Q: The target is a DNA ligase from Bacillota, possibly just one domain of it.

Target sequence: MFRGEKIVFTGKLDTLSRKQAQDLVSALGGKPQAAVTKDTTILVIGKATISLFQEDSRSLKMQKVEALQEEGQAISVLSEKAFLEQVSAHLNQVVGMMKVNGK

Starting nanobody, numbered sequentially along the chain: QVQLQESGGGLVQAGGSLRLSCAASGSIFGILAMGWYRQAPGKEREFVAGIDDDGRTKYADSVKGRFTISRDNDTVYLQMNSLKPEDTAVYYCAAYVLERGRVTRLLKYWGQGTQVTVSS

Predicted starting complex, target first:
């Protein structure tokens, strides 16, 4: 599901360690990255989103992504919840394909 | 594009209550946080209350214990009790939205504001 995706995490995740999140990305065919680059396609933000009302809430990774988006780079931003919802939806589709095949 | 529409403002006597509502509509992938700011004449806009997608809340010290923020999907509510004349302001809805498009972007949106007037 993440083939061709290069994924950066910023902020503490509520449900997964950084290693678990990166291993999940790798297991699903993506490339986890430690830093935002010109090849990055997804930024996952992990901090509690109530903090968005604080002026100092933007991480350096978030600022880099905003700059690259202004330059035209196609990067999606996801919350931890939105990231996990996409993984969950994919796994449900896989299970559904098994039912259709009757195997 | 996303739009925020406030309602529920008006005139109320001191000690009274009002409930503000703000509904988000448009190309929404998800809403990470919604909240309220207010601006009294001649003053800077100030944060009032916020709620995130996990139900965590934050309040300005001036409204704690009197105002309650709540959220149902893409609609946020502000229950304002024990109103004081100093609560008189235009109340603005704000939201941090993951906007649907070719890629998902995090953007901040504002409503047009709703007037709350508290008479003594």
């Amino acid at each position: 599901m993440f083939r061709g995706e290069k994924i950066v995490f910023t902020g503490k995740l509520d449900t997964l360690s950084r290693k678990q999140a990166q291993d999940l990305v790798s297991a699903l065919g993506g490339k986890p990255q430690a830093a935002v680059t010109k090849d990055t396609t997804i930024l996952v933000i992990g901090k509690a989103t109530i903090s968005l009302f604080q002026e100092d809430s933007r991480s350096l990774k978030m600022q880099k992504v905003e700059a690259l988006q202004e330059e035209g780079q196609a990067i999606s931003v996801l919350s931890e919840k939105a990231f996990l919802e996409q993984v969950s939806a994919h796994l449900n589709q896989v299970v559904g394909m098994m039912k259709v095949n009757g195997k | 594009q996303v739009q925020l529409q406030e309602s529920g403002g008006g005139l109320v006597q001191a000690g009274g209550s009002l409930r503000l509502s703000c509904a988000a509509s448009g190309s929404i992938f998800g809403i990470l946080a919604m909240g309220w700011y207010r601006q009294a004449p001649g003053k800077e806009r100030e944060f009032v209350a916020g709620i995130d997608d996990d139900g965590r809340t934050k309040y300005a010290d001036s409204v704690k214990g009197r105002f309650t923020i709540s959220r149902d999907n893409d609609t946020v509510y502000l229950q304002m009790n024990s109103l004081k004349p100093e609560d008189t302001a235009v109340y603005y809805c704000a939201a941090y939205v993951l906007e649907r498009g070719r890629v998902t972007r995090l953007l901040k949106y504002w409503g047009q504001g709703t007037q709350v007037t508290v008479s003594s």

A: All structures and effects on binding described here come from a prediction model, not from experiments.

Q: What comes of changing the binder's aspartate 52 to asparagine? It sits in CDR2, against the target's Thr49 and Ile50, and hydrogen-bonds to the Ile50 backbone.

A: The variant ranks about the same, so the starting design remains the template. Asn52 touches both residues but drops that hydrogen bond, while other contacts come and go nearby. The negative charge seems dispensable here.

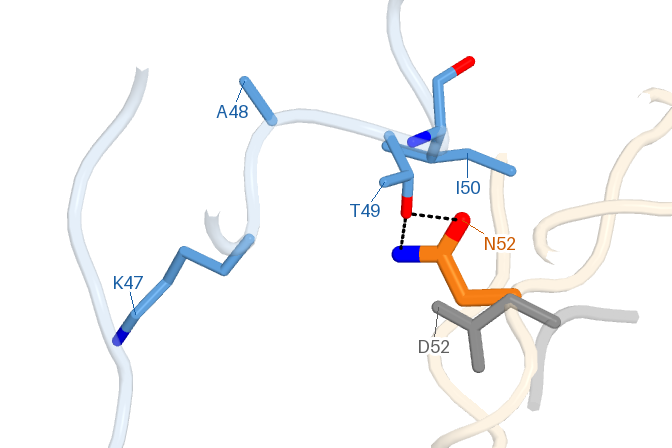
Aspartate 52 to asparagine beside target Thr49 and Ile50, with the old side chain gray, the new one orange and target residues blue. Dashes in these pictures mark polar contacts in a single prediction; the text counts only contacts that most of the models share.

Q: In CDR1, Leu32 lies against the target's Thr49, Leu52 and Ser79, with a backbone hydrogen bond to Thr49. What about leucine 32 to histidine?

A: Computed binding goes down, and the substitution is dropped. The model cannot place this variant with confidence, so any explanation is tentative, but a polar ring may fit poorly where leucine meets a partly hydrophobic surface.

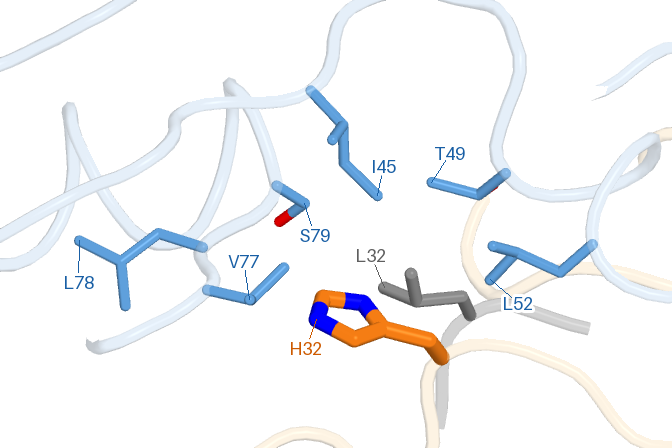
Leucine 32 to histidine near target Thr49, Leu52 and Ser79.

Q: And leucine 98 to methionine, where CDR3 rests on the target's Val77?

A: This is predicted to bind more tightly and becomes the template. Met98 lies along the target's Leu78, Ser79 and Ala82 instead. Its longer, unbranched side chain probably reaches a patch that leucine covers poorly.

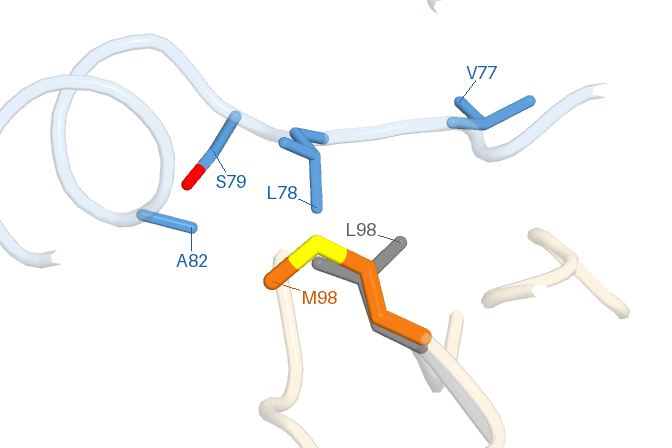
Leucine 98 to methionine with target Val77, Leu78, Ser79 and Ala82.

Q: Suppose aspartate 52 to threonine is paired with methionine 98 to phenylalanine. Asp52 now hydrogen-bonds to the target's Thr49 and Ile50, and Met98 covers the patch just described.

A: The ranking hardly moves, and neither is kept. Thr52 touches the target's Ala48 and Ile50 without hydrogen bonds, while Phe98 contacts Val77, Leu78 and Ser79. Both may be tolerated, or their effects may cancel.

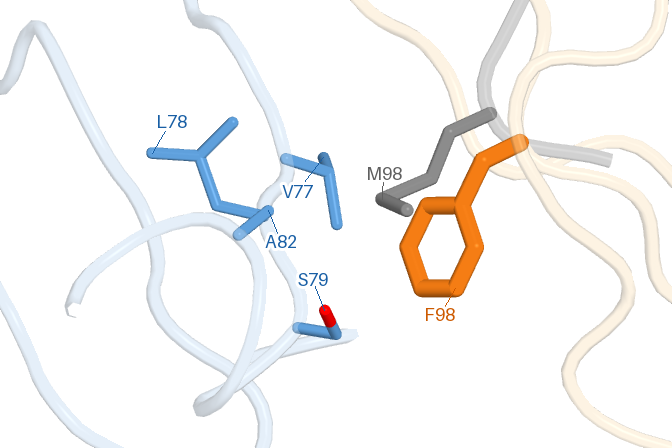
Methionine 98 to phenylalanine with target Val77, Leu78, Ser79 and Ala82.

Q: Tyr96 in CDR3 contacts the target's Leu52 and Phe53 and hydrogen-bonds to the Leu52 backbone. How does tyrosine 96 to histidine fare?

A: Computed binding is essentially level, so the template stands. His96 keeps the hydrogen bond and the contact with Leu52 but lets go of Phe53, which suggests that tyrosine's larger ring adds little.

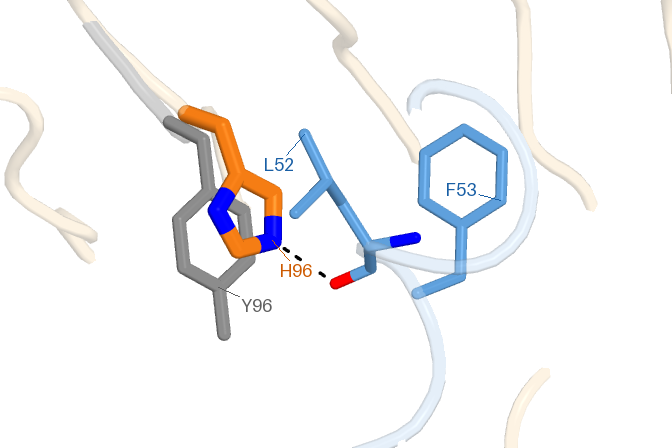
Tyrosine 96 to histidine beside target Leu52 and Phe53.

Q: What about lysine 58 to isoleucine with methionine 98 to leucine? Lys58 in CDR2 leans on the target's Ile50 and Gln54, and Met98 on Leu78, Ser79 and Ala82.

A: The calculation disfavors the pair, and it is set aside. Ile58 keeps the same partners, but Leu98 retreats to the target's Val77, and the binder's Arg105 loses its salt bridge with target Glu70. Giving up methionine's reach is a likely cause, though Ile58 may contribute.

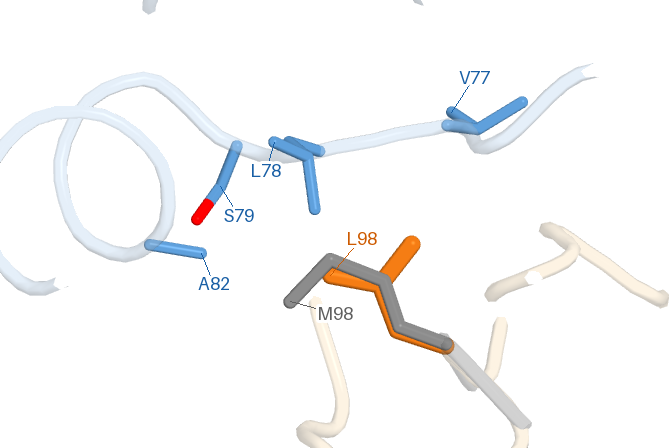
Methionine 98 to leucine with target Val77, Leu78, Ser79 and Ala82.

Q: Another variant has aspartate 54 to glutamine and tyrosine 96 to aspartate. Asp54 in CDR2 sits close to the target's Asp14, while Tyr96 holds Leu52 and Phe53. What happens?

A: It ranks better, and both substitutions enter the template. Gln54 hydrogen-bonds to Asp14, and Asp96 touches only Phe53. Contacts shift elsewhere too: the binder's Asp53 picks up the target's Ser79 and Lys81, and its Phe29 meets target Gln86. Replacing repulsion between neighboring negative charges with a hydrogen bond is an appealing explanation, but the substitutions are not separated here.

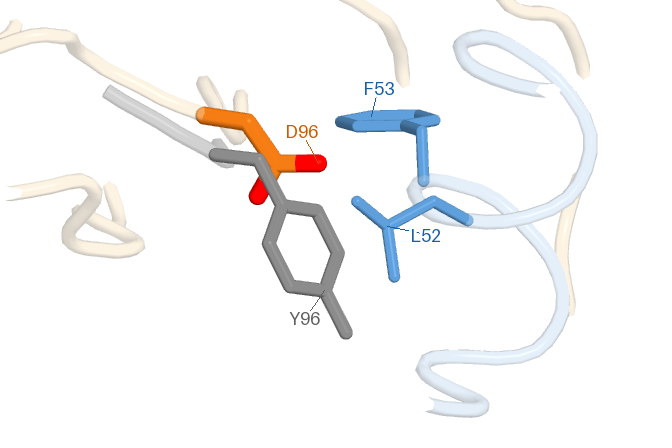
Tyrosine 96 to aspartate beside target Leu52 and Phe53.

Q: Asp53 in CDR2 now hydrogen-bonds to the target's Ser79 and, through backbone, to Lys81. Met98 still spans Leu78 to Ala82. What follows from aspartate 53 to glutamine with methionine 98 to tryptophan?

A: A far poorer predicted binder, which is discarded. No reliable binding arrangement emerges. Glutamine might be too long for aspartate's hydrogen bonding, or tryptophan too bulky for the patch.

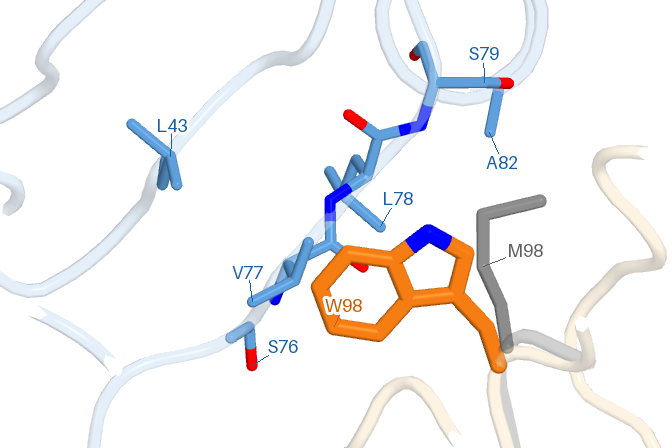
Methionine 98 to tryptophan, overlaid on the template's pose, near target Val77, Leu78, Ser79 and Ala82.

Q: How about methionine 98 to leucine with threonine 104 to isoleucine? Both CDR3 residues touch the target's Leu78, and Thr104 also forms backbone hydrogen bonds with Ser76 and Val77 in the same strand.

A: The variant is predicted to bind more weakly and is not kept. Ile104 preserves those bonds and adds one to the target's Gln69, though it leaves Leu78. Leu98 only grazes Val77 and Ser79, so the shorter side chain at 98 is again the likelier cause.

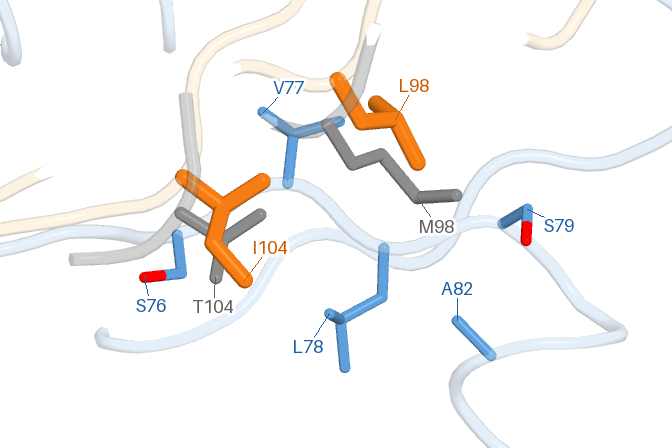
Threonine 104 to isoleucine and methionine 98 to leucine along target Ser76 to Ser79 and Ala82.

Q: Take aspartate 53 to methionine with methionine 98 to phenylalanine. Both original residues touch the target's Ser79, with Asp53 also on Lys81 and Met98 on Leu78 and Ala82.

A: Computed binding falls steeply, leaving the template in place. The model finds no convincing way to seat the variant. Phe98 appeared earlier in a variant that held level, so suspicion falls on Met53, which cannot hydrogen-bond as aspartate does.

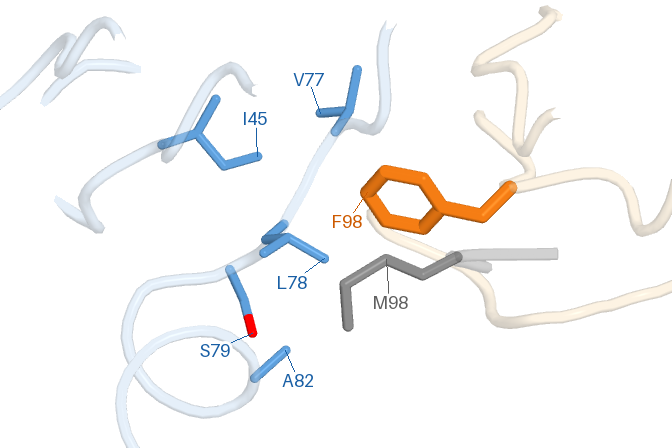
Methionine 98 to phenylalanine near target Val77, Leu78, Ser79 and Ala82.

Q: Arg56 in CDR2 forms a salt bridge with the target's Asp14, hydrogen-bonds to Thr49 and lies against the like-charged Lys47. Asp96 touches target Phe53. What of arginine 56 to serine with aspartate 96 to tyrosine?

A: It ranks worse, and neither carries forward. Tyr96 regains its old contacts with the target's Leu52, but Ser56 merely brushes Ile50. The missing salt bridge may matter, although the return of tyrosine could also be a cost.

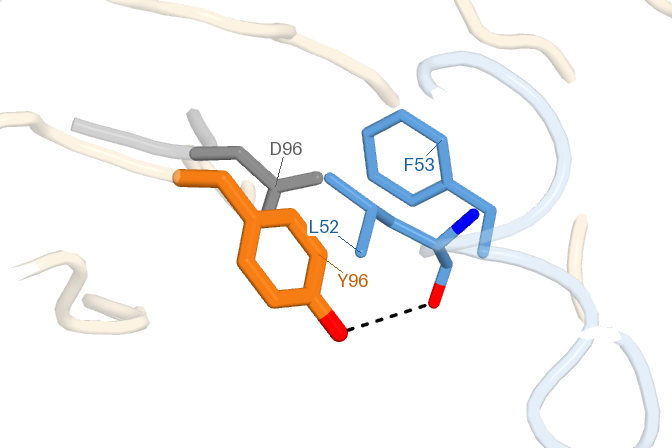
Aspartate 96 to tyrosine beside target Leu52 and Phe53.

Q: And arginine 56 to isoleucine alone, at that same site by the target's Asp14, Lys47 and Thr49?

A: This is disfavored by the calculation, so arginine stays. Ile56 finds no lasting partner, and the binder's Asp53 loses the target's Ser79 and Lys81. In this template, arginine's length and charge appear to help hold CDR2 in place.

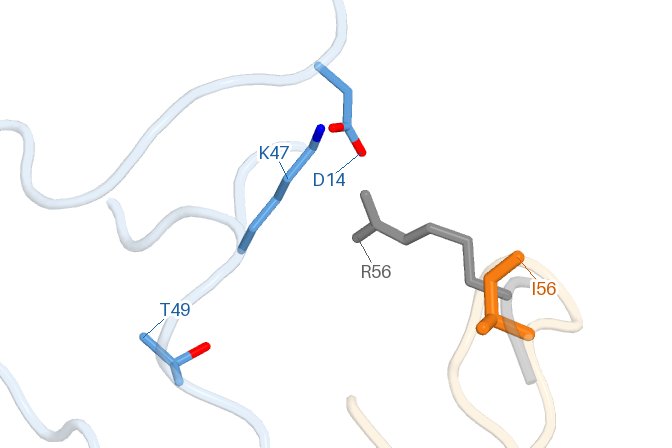
Arginine 56 to isoleucine near target Asp14, Lys47 and Thr49.

Q: What does aspartate 52 to asparagine do alongside glutamine 54 to phenylalanine? The binder's Asp52 engages the target's Thr49 and Ile50, and its Gln54 hydrogen-bonds to target Asp14.

A: Predicted binding is much weaker, and the pair is dropped. Asn52 switches to Asp14, while Phe54 presses against the target's Asp14, Thr15, Glu80, Lys81 and Leu84. The binder's Asp53 and Phe29 both lose contacts. Since Asn52 alone was neutral in the starting design, the likelier problem is a large nonpolar ring among mostly polar and charged neighbors.

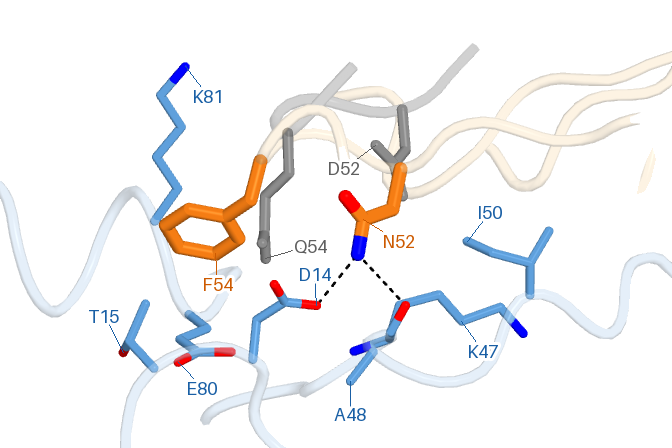
Glutamine 54 to phenylalanine and aspartate 52 to asparagine among target Asp14, Thr15, Ile50, Glu80 and Lys81.

Q: In CDR3, Ala94 touches the target's Phe53, and Thr104 runs along Ser76, Val77 and Leu78. How does alanine 94 to glycine with threonine 104 to serine compare?

A: It ranks far worse and is not adopted. The modelled complex is too uncertain to read contacts from. Each substitution removes a methyl group, which could thin the packing or loosen the loop, but their shares are unknown.

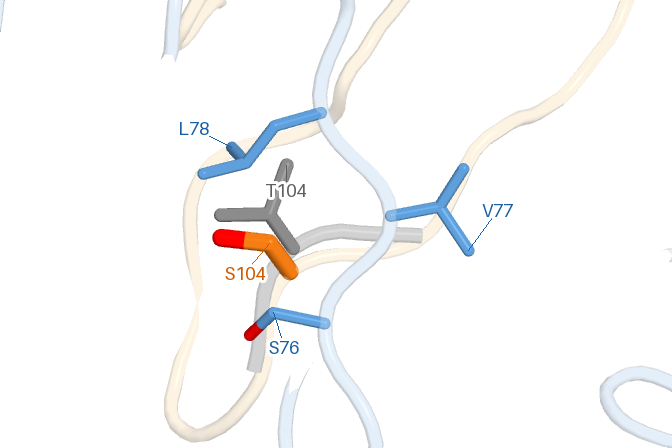
Threonine 104 to serine, overlaid on the template's pose, beside target Ser76, Val77 and Leu78.

Q: Consider aspartate 96 to methionine with arginine 102 to serine, both in CDR3. Asp96 contacts the target's Phe53, and Arg102 only skims Gly72 and Ala74.

A: The result is a better predicted binder, and it becomes the template. Met96 packs against both Leu52 and Phe53 of the target, and the binder's Lys108 also comes to rest on Phe53. Ser102 has no consistent contact. A flexible hydrophobic chain plausibly suits that nonpolar pair better than a carboxylate does, though removing Arg102 may help too.

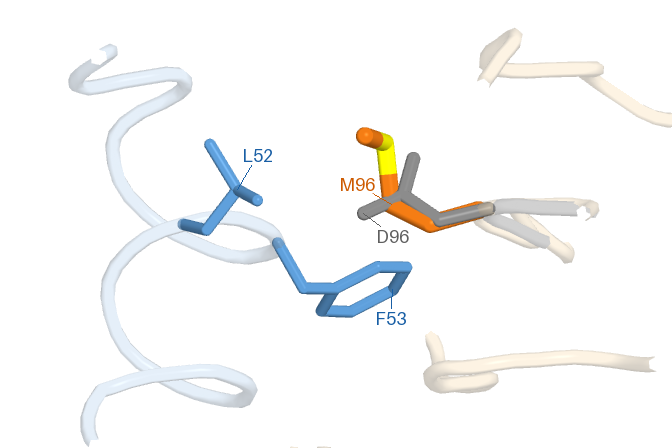
Aspartate 96 to methionine beside target Leu52 and Phe53.

Q: What about arginine 56 to serine with methionine 98 to leucine? Arg56 still holds the target's Asp14 and Thr49, and Met98 its Leu78, Ser79 and Ala82.

A: The calculation strongly disfavors this, and the template is unchanged. Ser56 scarcely reaches the target's Lys47 and Ile50, and Leu98 settles on Val77 and Leu78. Losing the salt bridge and methionine's reach together probably weakens separate parts of the interface.

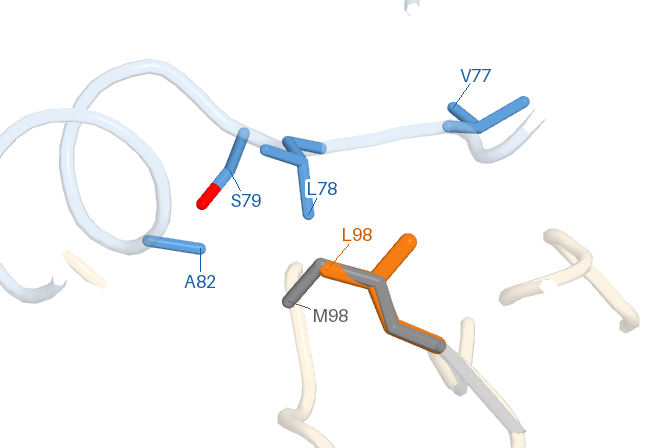
Methionine 98 to leucine with target Val77, Leu78, Ser79 and Ala82.

Q: How does aspartate 53 to proline fare by itself, where the binder hydrogen-bonds to the target's Ser79 and Lys81?

A: Computed binding drops sharply, so aspartate is retained. Pro53 makes no stable contact, and the binder's Asp52 and Arg56 both lose their hydrogen bonds to target Thr49. Proline has neither a polar side chain nor a backbone NH, and its rigid ring may reshape CDR2.

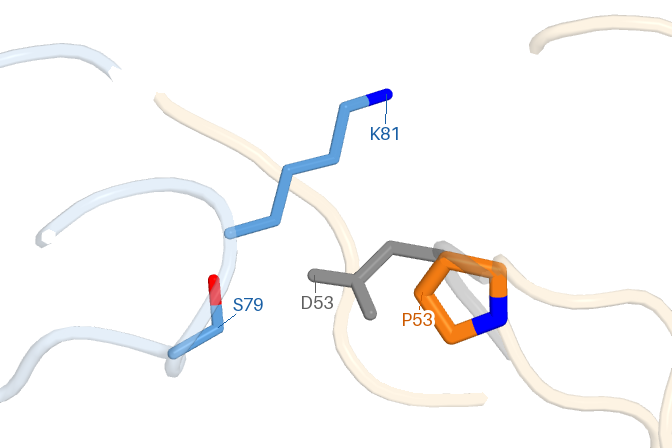
Aspartate 53 to proline near target Ser79 and Lys81.

Q: And arginine 56 to isoleucine with threonine 104 to isoleucine? Arg56 bonds to the target's Asp14 and Thr49, and Thr104 to Ser76 and Val77.

A: The variant ranks about level with the template, which stays. Ile56 makes only glancing contact with the target's Ile50, while Ile104 keeps the strand bonds and adds a backbone hydrogen bond to Gln69. Ile56 alone ranked worse before, so Ile104 may compensate, or the newer template may depend less on arginine. The contacts do not settle it.

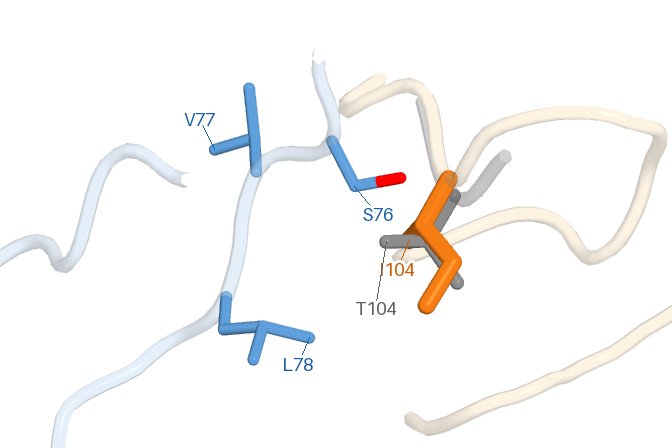
Threonine 104 to isoleucine beside target Ser76, Val77 and Leu78.

Q: In CDR3, Val103 nestles against the target's Ala74, Ile75 and Ser76, and Arg105 against Gln69. What comes of valine 103 to leucine with arginine 105 to lysine?

A: It is predicted to bind far more weakly and is not kept. Leu103 retains only Ala74, and Lys105 hardly reaches Gln69. Both substitutions are chemically conservative, so shape probably matters here, though neither can be singled out.

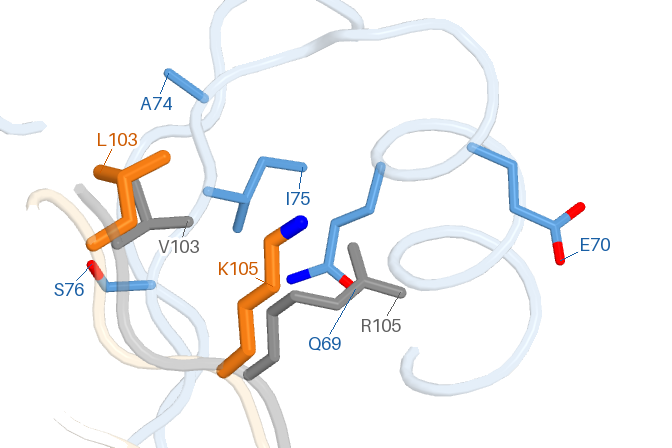
Valine 103 to leucine and arginine 105 to lysine near target Gln69, Glu70, Ala74, Ile75 and Ser76.

Q: Which design is best overall?

A: The template carrying aspartate 54 to glutamine, tyrosine 96 to methionine, leucine 98 to methionine and arginine 102 to serine. It ranks far better than the start, and its interface is predicted with confidence.

Its sequence: QVQLQESGGGLVQAGGSLRLSCAASGSIFGILAMGWYRQAPGKEREFVAGIDDQGRTKYADSVKGRFTISRDNDTVYLQMNSLKPEDTAVYYCAAMVMERGSVTRLLKYWGQGTQVTVSS

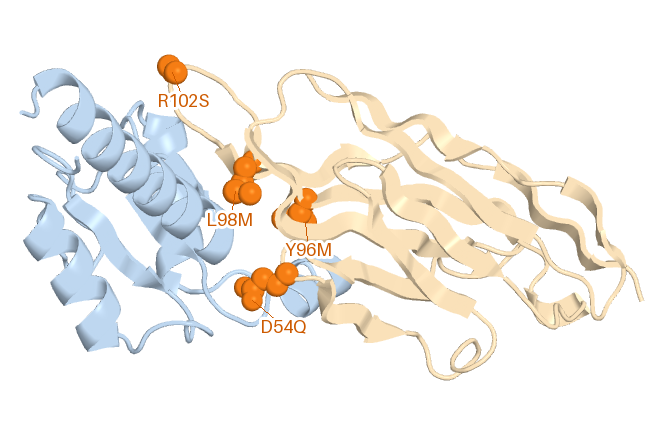
The final complex, with the target pale blue, the binder pale orange and side chains that differ from the start as orange spheres.

Q: What does this target want from a binder?

A: The predictions favor hydrophobic cover for the target's Leu52 and Phe53. Met96 touches both, and the binder's Ala33, Tyr37, Phe47 and Ala94 gather around Phe53. They also favor a long, flexible side chain at binder position 98, reaching target Leu78, Ser79 and Ala82. Methionine over leucine there is the only gain traced to a single substitution.

In CDR2, the preference is polar: Asp53 for the target's Ser79 and Lys81, and neutral Gln54 and, less strictly, positive Arg56 near target Asp14. Position 52 appears more forgiving. Along the target's Ala74 to Val77, the predictions favor keeping compact Val103 and the backbone pairing at 104, which both threonine and isoleucine supply.

They argue against histidine at binder position 32, leucine at 98, proline at 53 and probably any other replacement for Asp53. With less certainty, since these changes come in pairs, they also disfavor a bulky ring at 54, tryptophan at 98, trimming 94 and 104 together, and reshaping 103 and 105.